Sequence edits to a minibinder against a Knr4/Smi1-like protein

The target is a Knr4/Smi1-like domain-containing protein from Betaproteobacteria.

Target sequence: MLKGDIPDKRECVLRDFERTINQTLPAAYRQFLLSTGGDTPLGNSFVVDEGDETWETEVSFFGLQTGAYCLYSVPENFIEYKGRIPTHLIPIGNDPGGNLICISIADETRGQVFFADHEYFSYDGEPNNDNAKFLAESITDFLDSLRDCLRN

Starting minibinder: MTPRERLRIIVRQMPVFRTGATNAKALEAMREVPKQFPEEAATKKGRNELYALFWEVVKEVVAE

A model of the two together, with the target as the first chain:
Amino acid sequence: MLKGDIPDKRECVLRDFERTINQTLPAAYRQFLLSTGGDTPLGNSFVVDEGDETWETEVSFFGLQTGAYCLYSVPENFIEYKGRIPTHLIPIGNDPGGNLICISIADETRGQVFFADHEYFSYDGEPNNDNAKFLAESITDFLDSLRDCLRN
Amino acid sequence: MTPRERLRIIVRQMPVFRTGATNAKALEAMREVPKQFPEEAATKKGRNELYALFWEVVKEVVAE
Repeated sequence: MLKGDIPDKRECVLRDFERTINQTLPAAYRQFLLSTGGDTPLGNSFVVDEGDETWETEVSFFGLQTGAYCLYSVPENFIEYKGRIPTHLIPIGNDPGGNLICISIADETRGQVFFADHEYFSYDGEPNNDNAKFLAESITDFLDSLRDCLRN
Repeated sequence: MTPRERLRIIVRQMPVFRTGATNAKALEAMREVPKQFPEEAATKKGRNELYALFWEVVKEVVAE
């Protein structure tokens, strides 16, 4: 359970966020948030393929915290990263380097999971959709792909 | 002086960490780090290691 998570408040926080984005989150992700509060699995490692390099990293999921812990929440990180990444990508977690794991709410890619490398974030213009790297077809597939490969 | 020790000095001097930075604001501050570690920053692998070390140091400094 994430620090500051309040299970009885998850539904309300989630509905308020869906109102902010004017649509529902992908169903599997919605269920993950409601059932776990965004809790990170013990095995949380995955590989990023950026074409000319592959490397390993870890995900720490955002949750539905409010108040003092809202900095670790999906709603807060959506607001704070607005303009840095394509608008159809919702930040759902980060890695140790400050990159984002995102889920798509665009019709064509709805529910797909992407990696957004912070070196390609936009600070002076429109976000570039081509810089997000595909990770999985769904949050379920992404979670199934995670393992403990960074610990020797 | 180790990169970790150098980063502690740098992070303690960053105003953003005195007032409770958001992840996005801390990330903006992190963009200045590669400028002070040119050898490590020459490769993607070196930059990724610097970024991970920066976040570890931020957690340590904020917890003090």

All structures here are predicted, and every statement about binding is inferred from them rather than measured.

The first variant changes binder tyrosine 51 to glutamate and alanine 52 to tyrosine, both in helix 3. Tyr51 packs against target Gly97, His118 and Glu119 and hydrogen-bonds to Glu119, while Ala52 grazes Pro96 and Gly97. The result is a large predicted loss, with no reliable binding pose. Replacing the ring with a negative charge near Glu119 is a plausible cause, though the bulkier residue 52 may contribute.

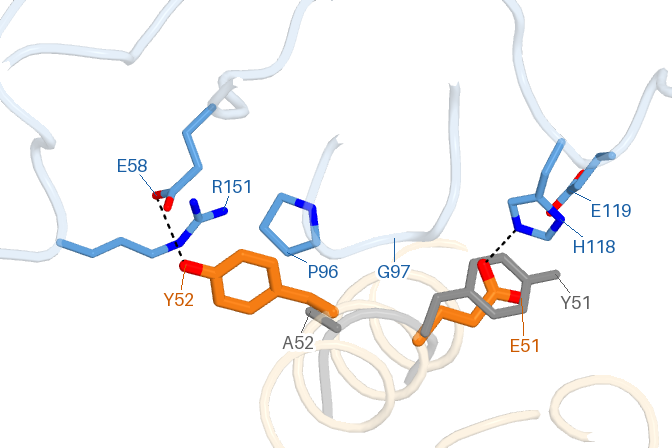
Tyrosine 51 to glutamate and alanine 52 to tyrosine near target Gly97, His118 and Glu119, with old side chains gray, new ones orange and target residues blue. Throughout, dashed lines are the polar contacts of just the one model drawn; the discussion ignores those that don't recur across predictions.

In helix 2, asparagine 23 to serine is paired with leucine 27 to arginine. Asn23 hydrogen-bonds to target Asn77 and rests on Tyr81; Leu27 lies against His118 and Phe121. Predicted affinity decreases, and the placement is uncertain. Serine may be too short to reach Asn77, and arginine may suit the aromatic patch poorly.

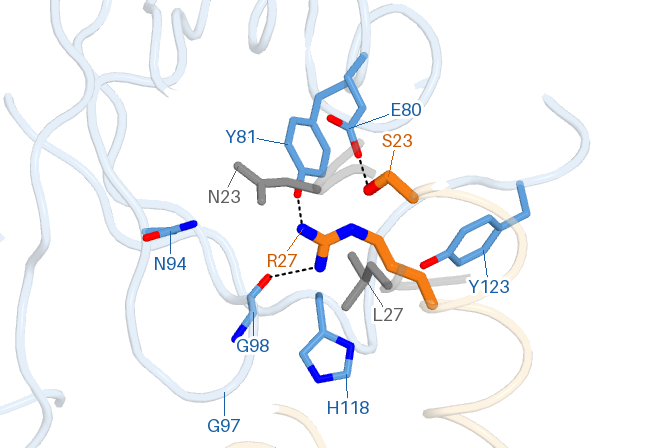
Asparagine 23 to serine and leucine 27 to arginine near target Tyr81 and His118.

Another variant combines lysine 25 to glutamate with tyrosine 51 to tryptophan. Lys25 only brushes target Glu80, whereas Tyr51 packs on the loops bearing Gly97 and Glu119. Predicted affinity is essentially unchanged, so the parent, the best design so far, stays. Glu25 makes no lasting contact. Trp51 keeps the packing but not the hydrogen bond, and binder Trp55 loses its bond to the Gly97 backbone. A large ring at 51 may matter more than the hydroxyl.

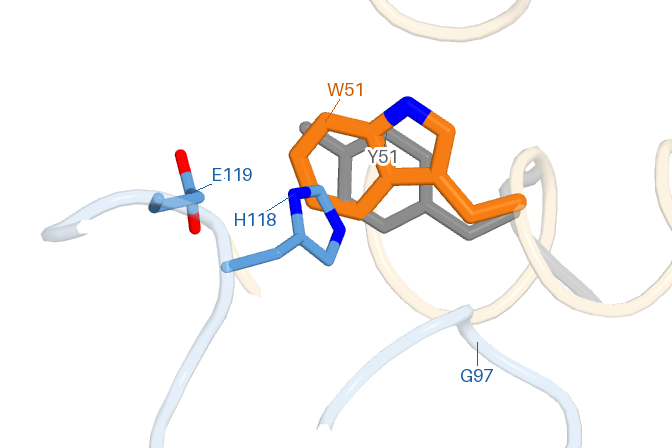
Tyrosine 51 to tryptophan beside target Gly97, His118 and Glu119.

Alanine 21 to proline, in a binder loop, comes with lysine 44 to alanine in helix 3. Ala21 skims target Leu71, and Lys44 forms salt bridges with Glu50, Asp117 and Glu119. This variant is less likely to bind, by the model, and has no dependable pose. Removing a positive charge from the acidic cluster probably hurts, although proline could also distort the loop.

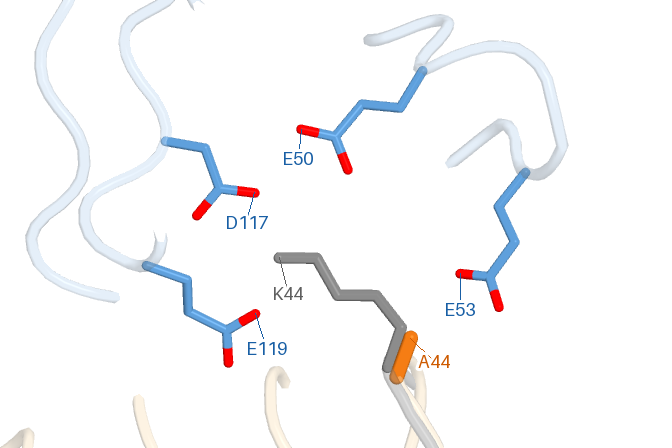
Lysine 44 to alanine, overlaid on the parent's pose, near target Glu50, Asp117 and Glu119.

The next edits are methionine 30 to glutamine in helix 2 and glutamate 49 to alanine in helix 3. Met30 packs against target His118, while Glu49 has no consistent partner. The pair is computed to be favorable and becomes the parent. Gln30 hydrogen-bonds to His118 and the Gly97 backbone, and Ala49 stays out of contact. The amide seems to satisfy polar groups that methionine only sat near, but shedding a negative charge may also help against this acidic surface.

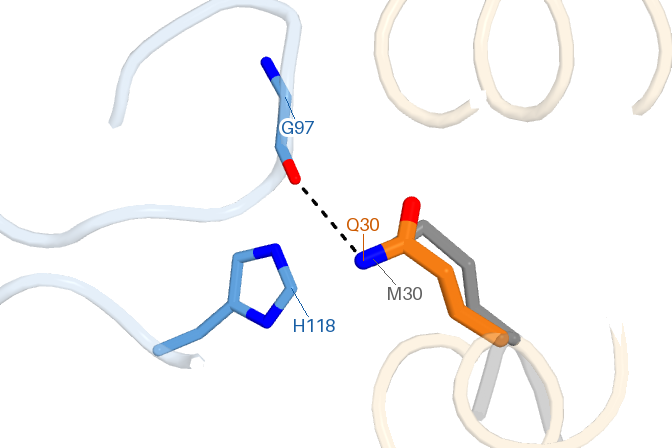
Methionine 30 to glutamine beside target Gly97 and His118.

On this parent, lysine 44 to asparagine accompanies arginine 47 to tyrosine. Lys44 engages the target's acidic cluster, and Arg47 packs against Glu119 and forms a salt bridge with it. The predicted effect is strongly negative. No trustworthy pose emerges, probably because neither neutral replacement can pair with the carboxylates as a cation does.

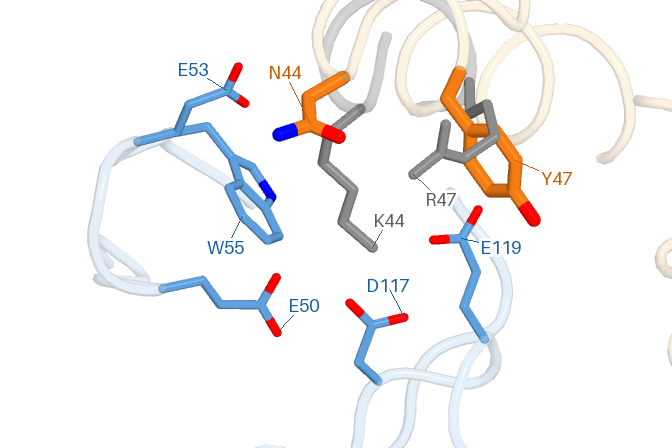
Lysine 44 to asparagine and arginine 47 to tyrosine, overlaid on the parent's pose, near target Glu50, Asp117 and Glu119.

Arginine 31 to glutamate and arginine 47 to methionine alter residues that contact target Tyr123 and Glu119, respectively. Predicted affinity decreases sharply, and the binder cannot be placed with confidence. Methionine cannot form the salt bridge, and together the edits make the binder more negative, which likely suits this target poorly.

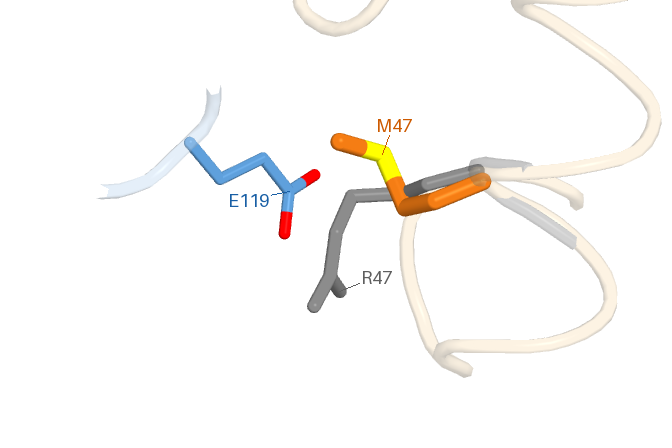
Arginine 47 to methionine, overlaid on the parent's pose, beside target Glu119.

Tyrosine 51 to asparagine is tested with alanine 52 to leucine, where the parent meets target Gly97, His118 and Glu119 and lightly touches Pro96. The predicted effect is negative, with the pose unresolved. Asparagine can hydrogen-bond but probably covers too little of the surface the ring occupied; the role of leucine cannot be separated.

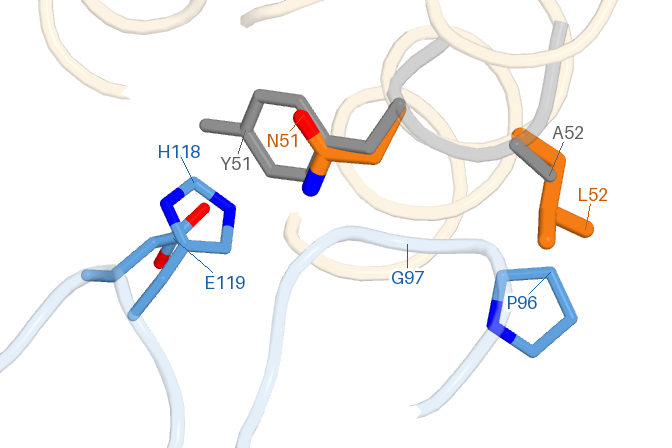
Tyrosine 51 to asparagine and alanine 52 to leucine near target Pro96, Gly97, His118 and Glu119.

A further variant makes the edits alanine 24 to asparagine and tryptophan 55 to phenylalanine. Ala24 sits against target Glu80 and Tyr81, while Trp55 covers Gly97 and Gly98 and hydrogen-bonds to the Gly97 backbone. By the model, it is much less likely to bind, and no credible pose is found. Phenylalanine is smaller and lacks the indole NH, and asparagine may crowd the target helix.

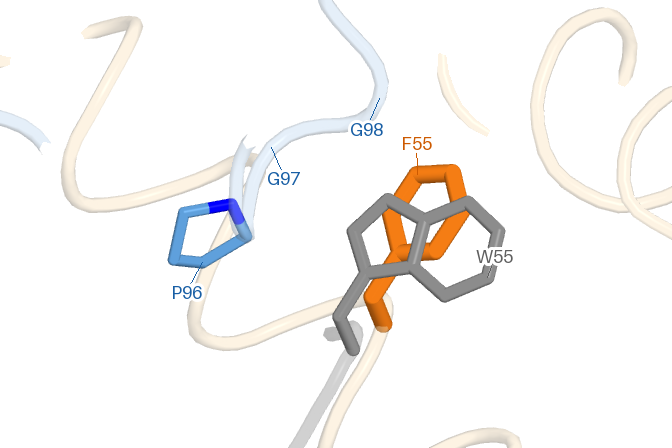
Tryptophan 55 to phenylalanine beside target Pro96, Gly97 and Gly98.

Leucine 27 to alanine is combined with alanine 52 to lysine. In the parent, Leu27 contacts target Gly98, His118 and Phe121, and Ala52 just reaches Pro96 and Gly97. A large predicted gain follows, and both edits are carried forward. Ala27 touches only Phe121, and Lys52 packs on Pro96. Binder Asn23 gains a backbone hydrogen bond to Tyr81, and Gln30 now packs on His118. The smaller residue may let helix 2 settle closer, while lysine adds packing and positive charge; neither is tested alone.

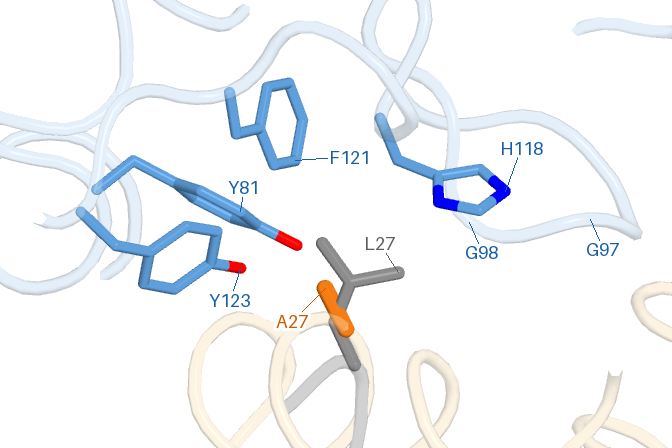
Leucine 27 to alanine near target Gly98, His118 and Phe121.

From the new parent come asparagine 23 to arginine and lysine 45 to proline. Asn23 hydrogen-bonds to target Asn77 and Tyr81, whereas Lys45 grazes Glu53. The combination is computed to be highly unfavorable. Arg23 only brushes Tyr81 and Asn94, Pro45 still grazes Glu53, and binder Thr22 leaves Leu71. Arginine seems too long for the site, and proline may strain helix 3.

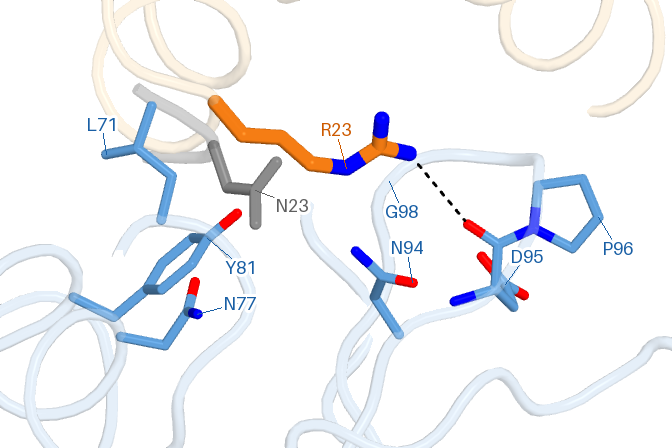
Asparagine 23 to arginine near target Asn77, Tyr81 and Asn94.

Alanine 24 to serine and glutamate 28 to lysine both fall in helix 2, where Ala24 meets target Glu80 and Tyr81 and Glu28 rests on Tyr123. Predicted affinity decreases substantially. Ser24 hydrogen-bonds to the Glu80 backbone but gives up Tyr81, Lys28 still packs on Tyr123, and binder Lys44 gains contact with target Trp55. These contacts explain little, though lysine might be repelled by nearby target Arg84.

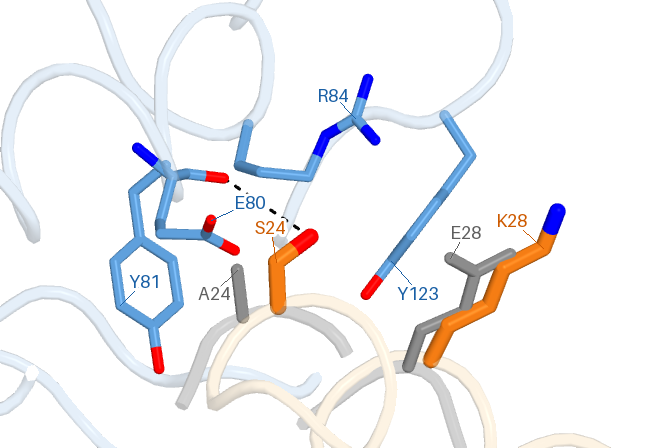
Alanine 24 to serine and glutamate 28 to lysine near target Glu80, Tyr81, Arg84 and Tyr123.

Glutamate 28 to histidine, at the contact with target Tyr123, is joined by arginine 47 to glutamine, at the salt bridge to Glu119. This gives a large predicted loss. His28 stays on Tyr123, but Gln47 disengages, and binder Lys44 loses Glu53, Asp117 and Glu119. Arg47 may help hold its neighbor against the acidic cluster.

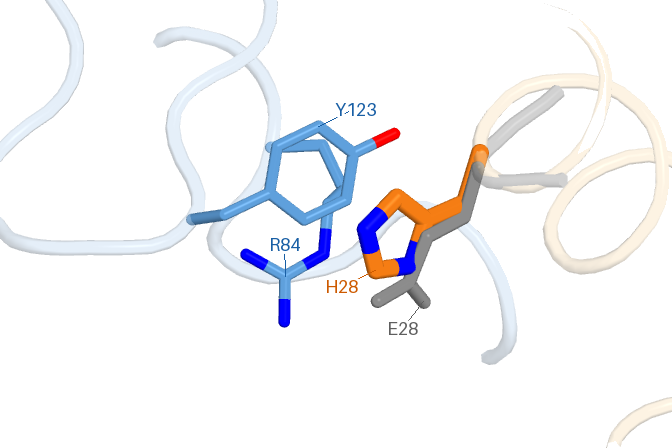
Glutamate 28 to histidine near target Arg84 and Tyr123.

The same contacts with target Tyr123 and Glu119 are at stake in glutamate 28 to isoleucine and arginine 47 to lysine. The predicted effect is markedly negative. Lys47 keeps the salt bridge without the packing, Ile28 leaves Tyr123, and the pose shifts: binder Lys44 and Lys45 gain backbone hydrogen bonds to Glu53, while Thr22 loses Leu71 and Glu80. A positive charge at 47 appears insufficient to preserve the fit, though either edit could cause the shift.

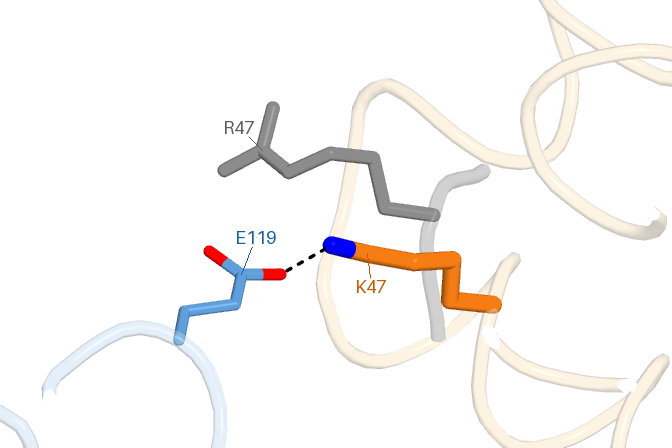
Arginine 47 to lysine beside target Glu119.

Alanine 27 to leucine, a reversion at the contact with target Phe121, is paired with tyrosine 51 to valine, at the contact with Gly97, His118 and Glu119. The variant is far less likely to bind, by the model. Leu27 touches Tyr81 and Phe121, while Val51 retains only Gly97. Binder Thr22 loses Glu80, and Asn23 loses its backbone bond to Tyr81. Leucine may prop helix 2 away, and valine seems too small to replace the ring.

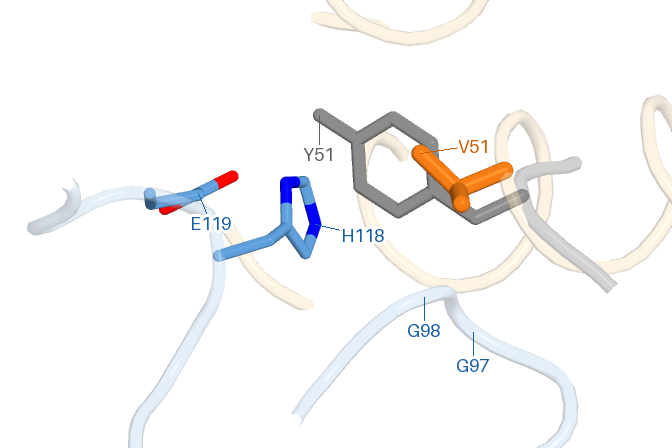
Tyrosine 51 to valine near target Gly97, His118 and Glu119.

Glutamate 28 to serine is made with asparagine 48 to aspartate. Glu28 packs on target Tyr123, and Asn48, in helix 3, lightly touches target Trp55. Predicted affinity decreases steeply. Ser28 only skims Arg84 and Tyr123, Asp48 makes no stable contact, and binder Lys44 loses Glu53 and Glu119. Serine is probably too short, and aspartate may be repelled by the acidic cluster.

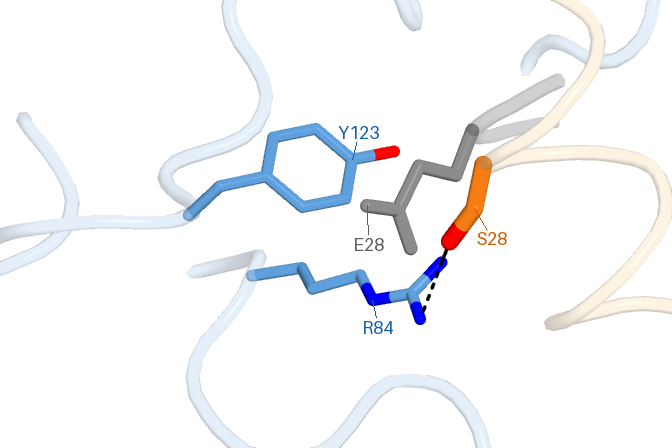
Glutamate 28 to serine near target Arg84 and Tyr123.

The best design carries methionine 30 to glutamine, glutamate 49 to alanine, leucine 27 to alanine and alanine 52 to lysine. By the model, it is much more likely to bind than the starting design, and its interface is confidently predicted.

Final sequence: MTPRERLRIIVRQMPVFRTGATNAKAAEAQREVPKQFPEEAATKKGRNALYKLFWEVVKEVVAE

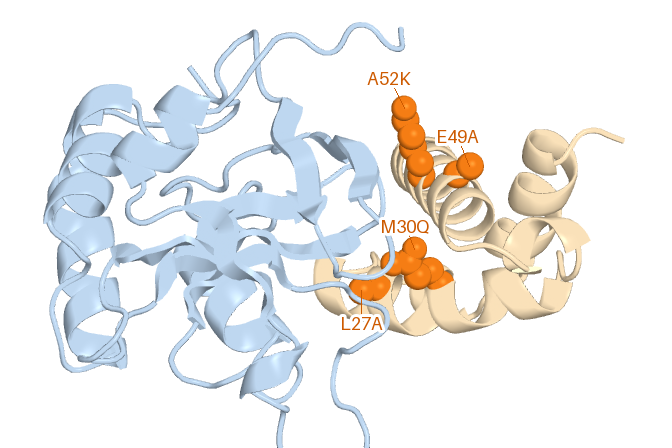
The final complex, with the target pale blue, the binder pale orange and side chains that differ from the start as orange spheres.

Although paired edits leave individual effects uncertain, the predictions favor a consistent pattern. On binder helix 3, Lys44 and Arg47 supply positive charge to the target's Glu50, Asp117 and Glu119. A large aromatic at 51, together with Lys52 and Trp55, covers target residues Pro96 to Gly98 and His118. On helix 2, the predictions favor alanines at 24 and 27, hydrogen-bonding amides at 23 and 30, and Glu28 and Arg31 against target Tyr123, with Thr22 in the preceding loop holding Leu71 and Glu80. They disfavor neutral residues at 44 or 47, added acids near the acidic cluster, loss of the ring at 51 and extra bulk at 23, 24 or 27.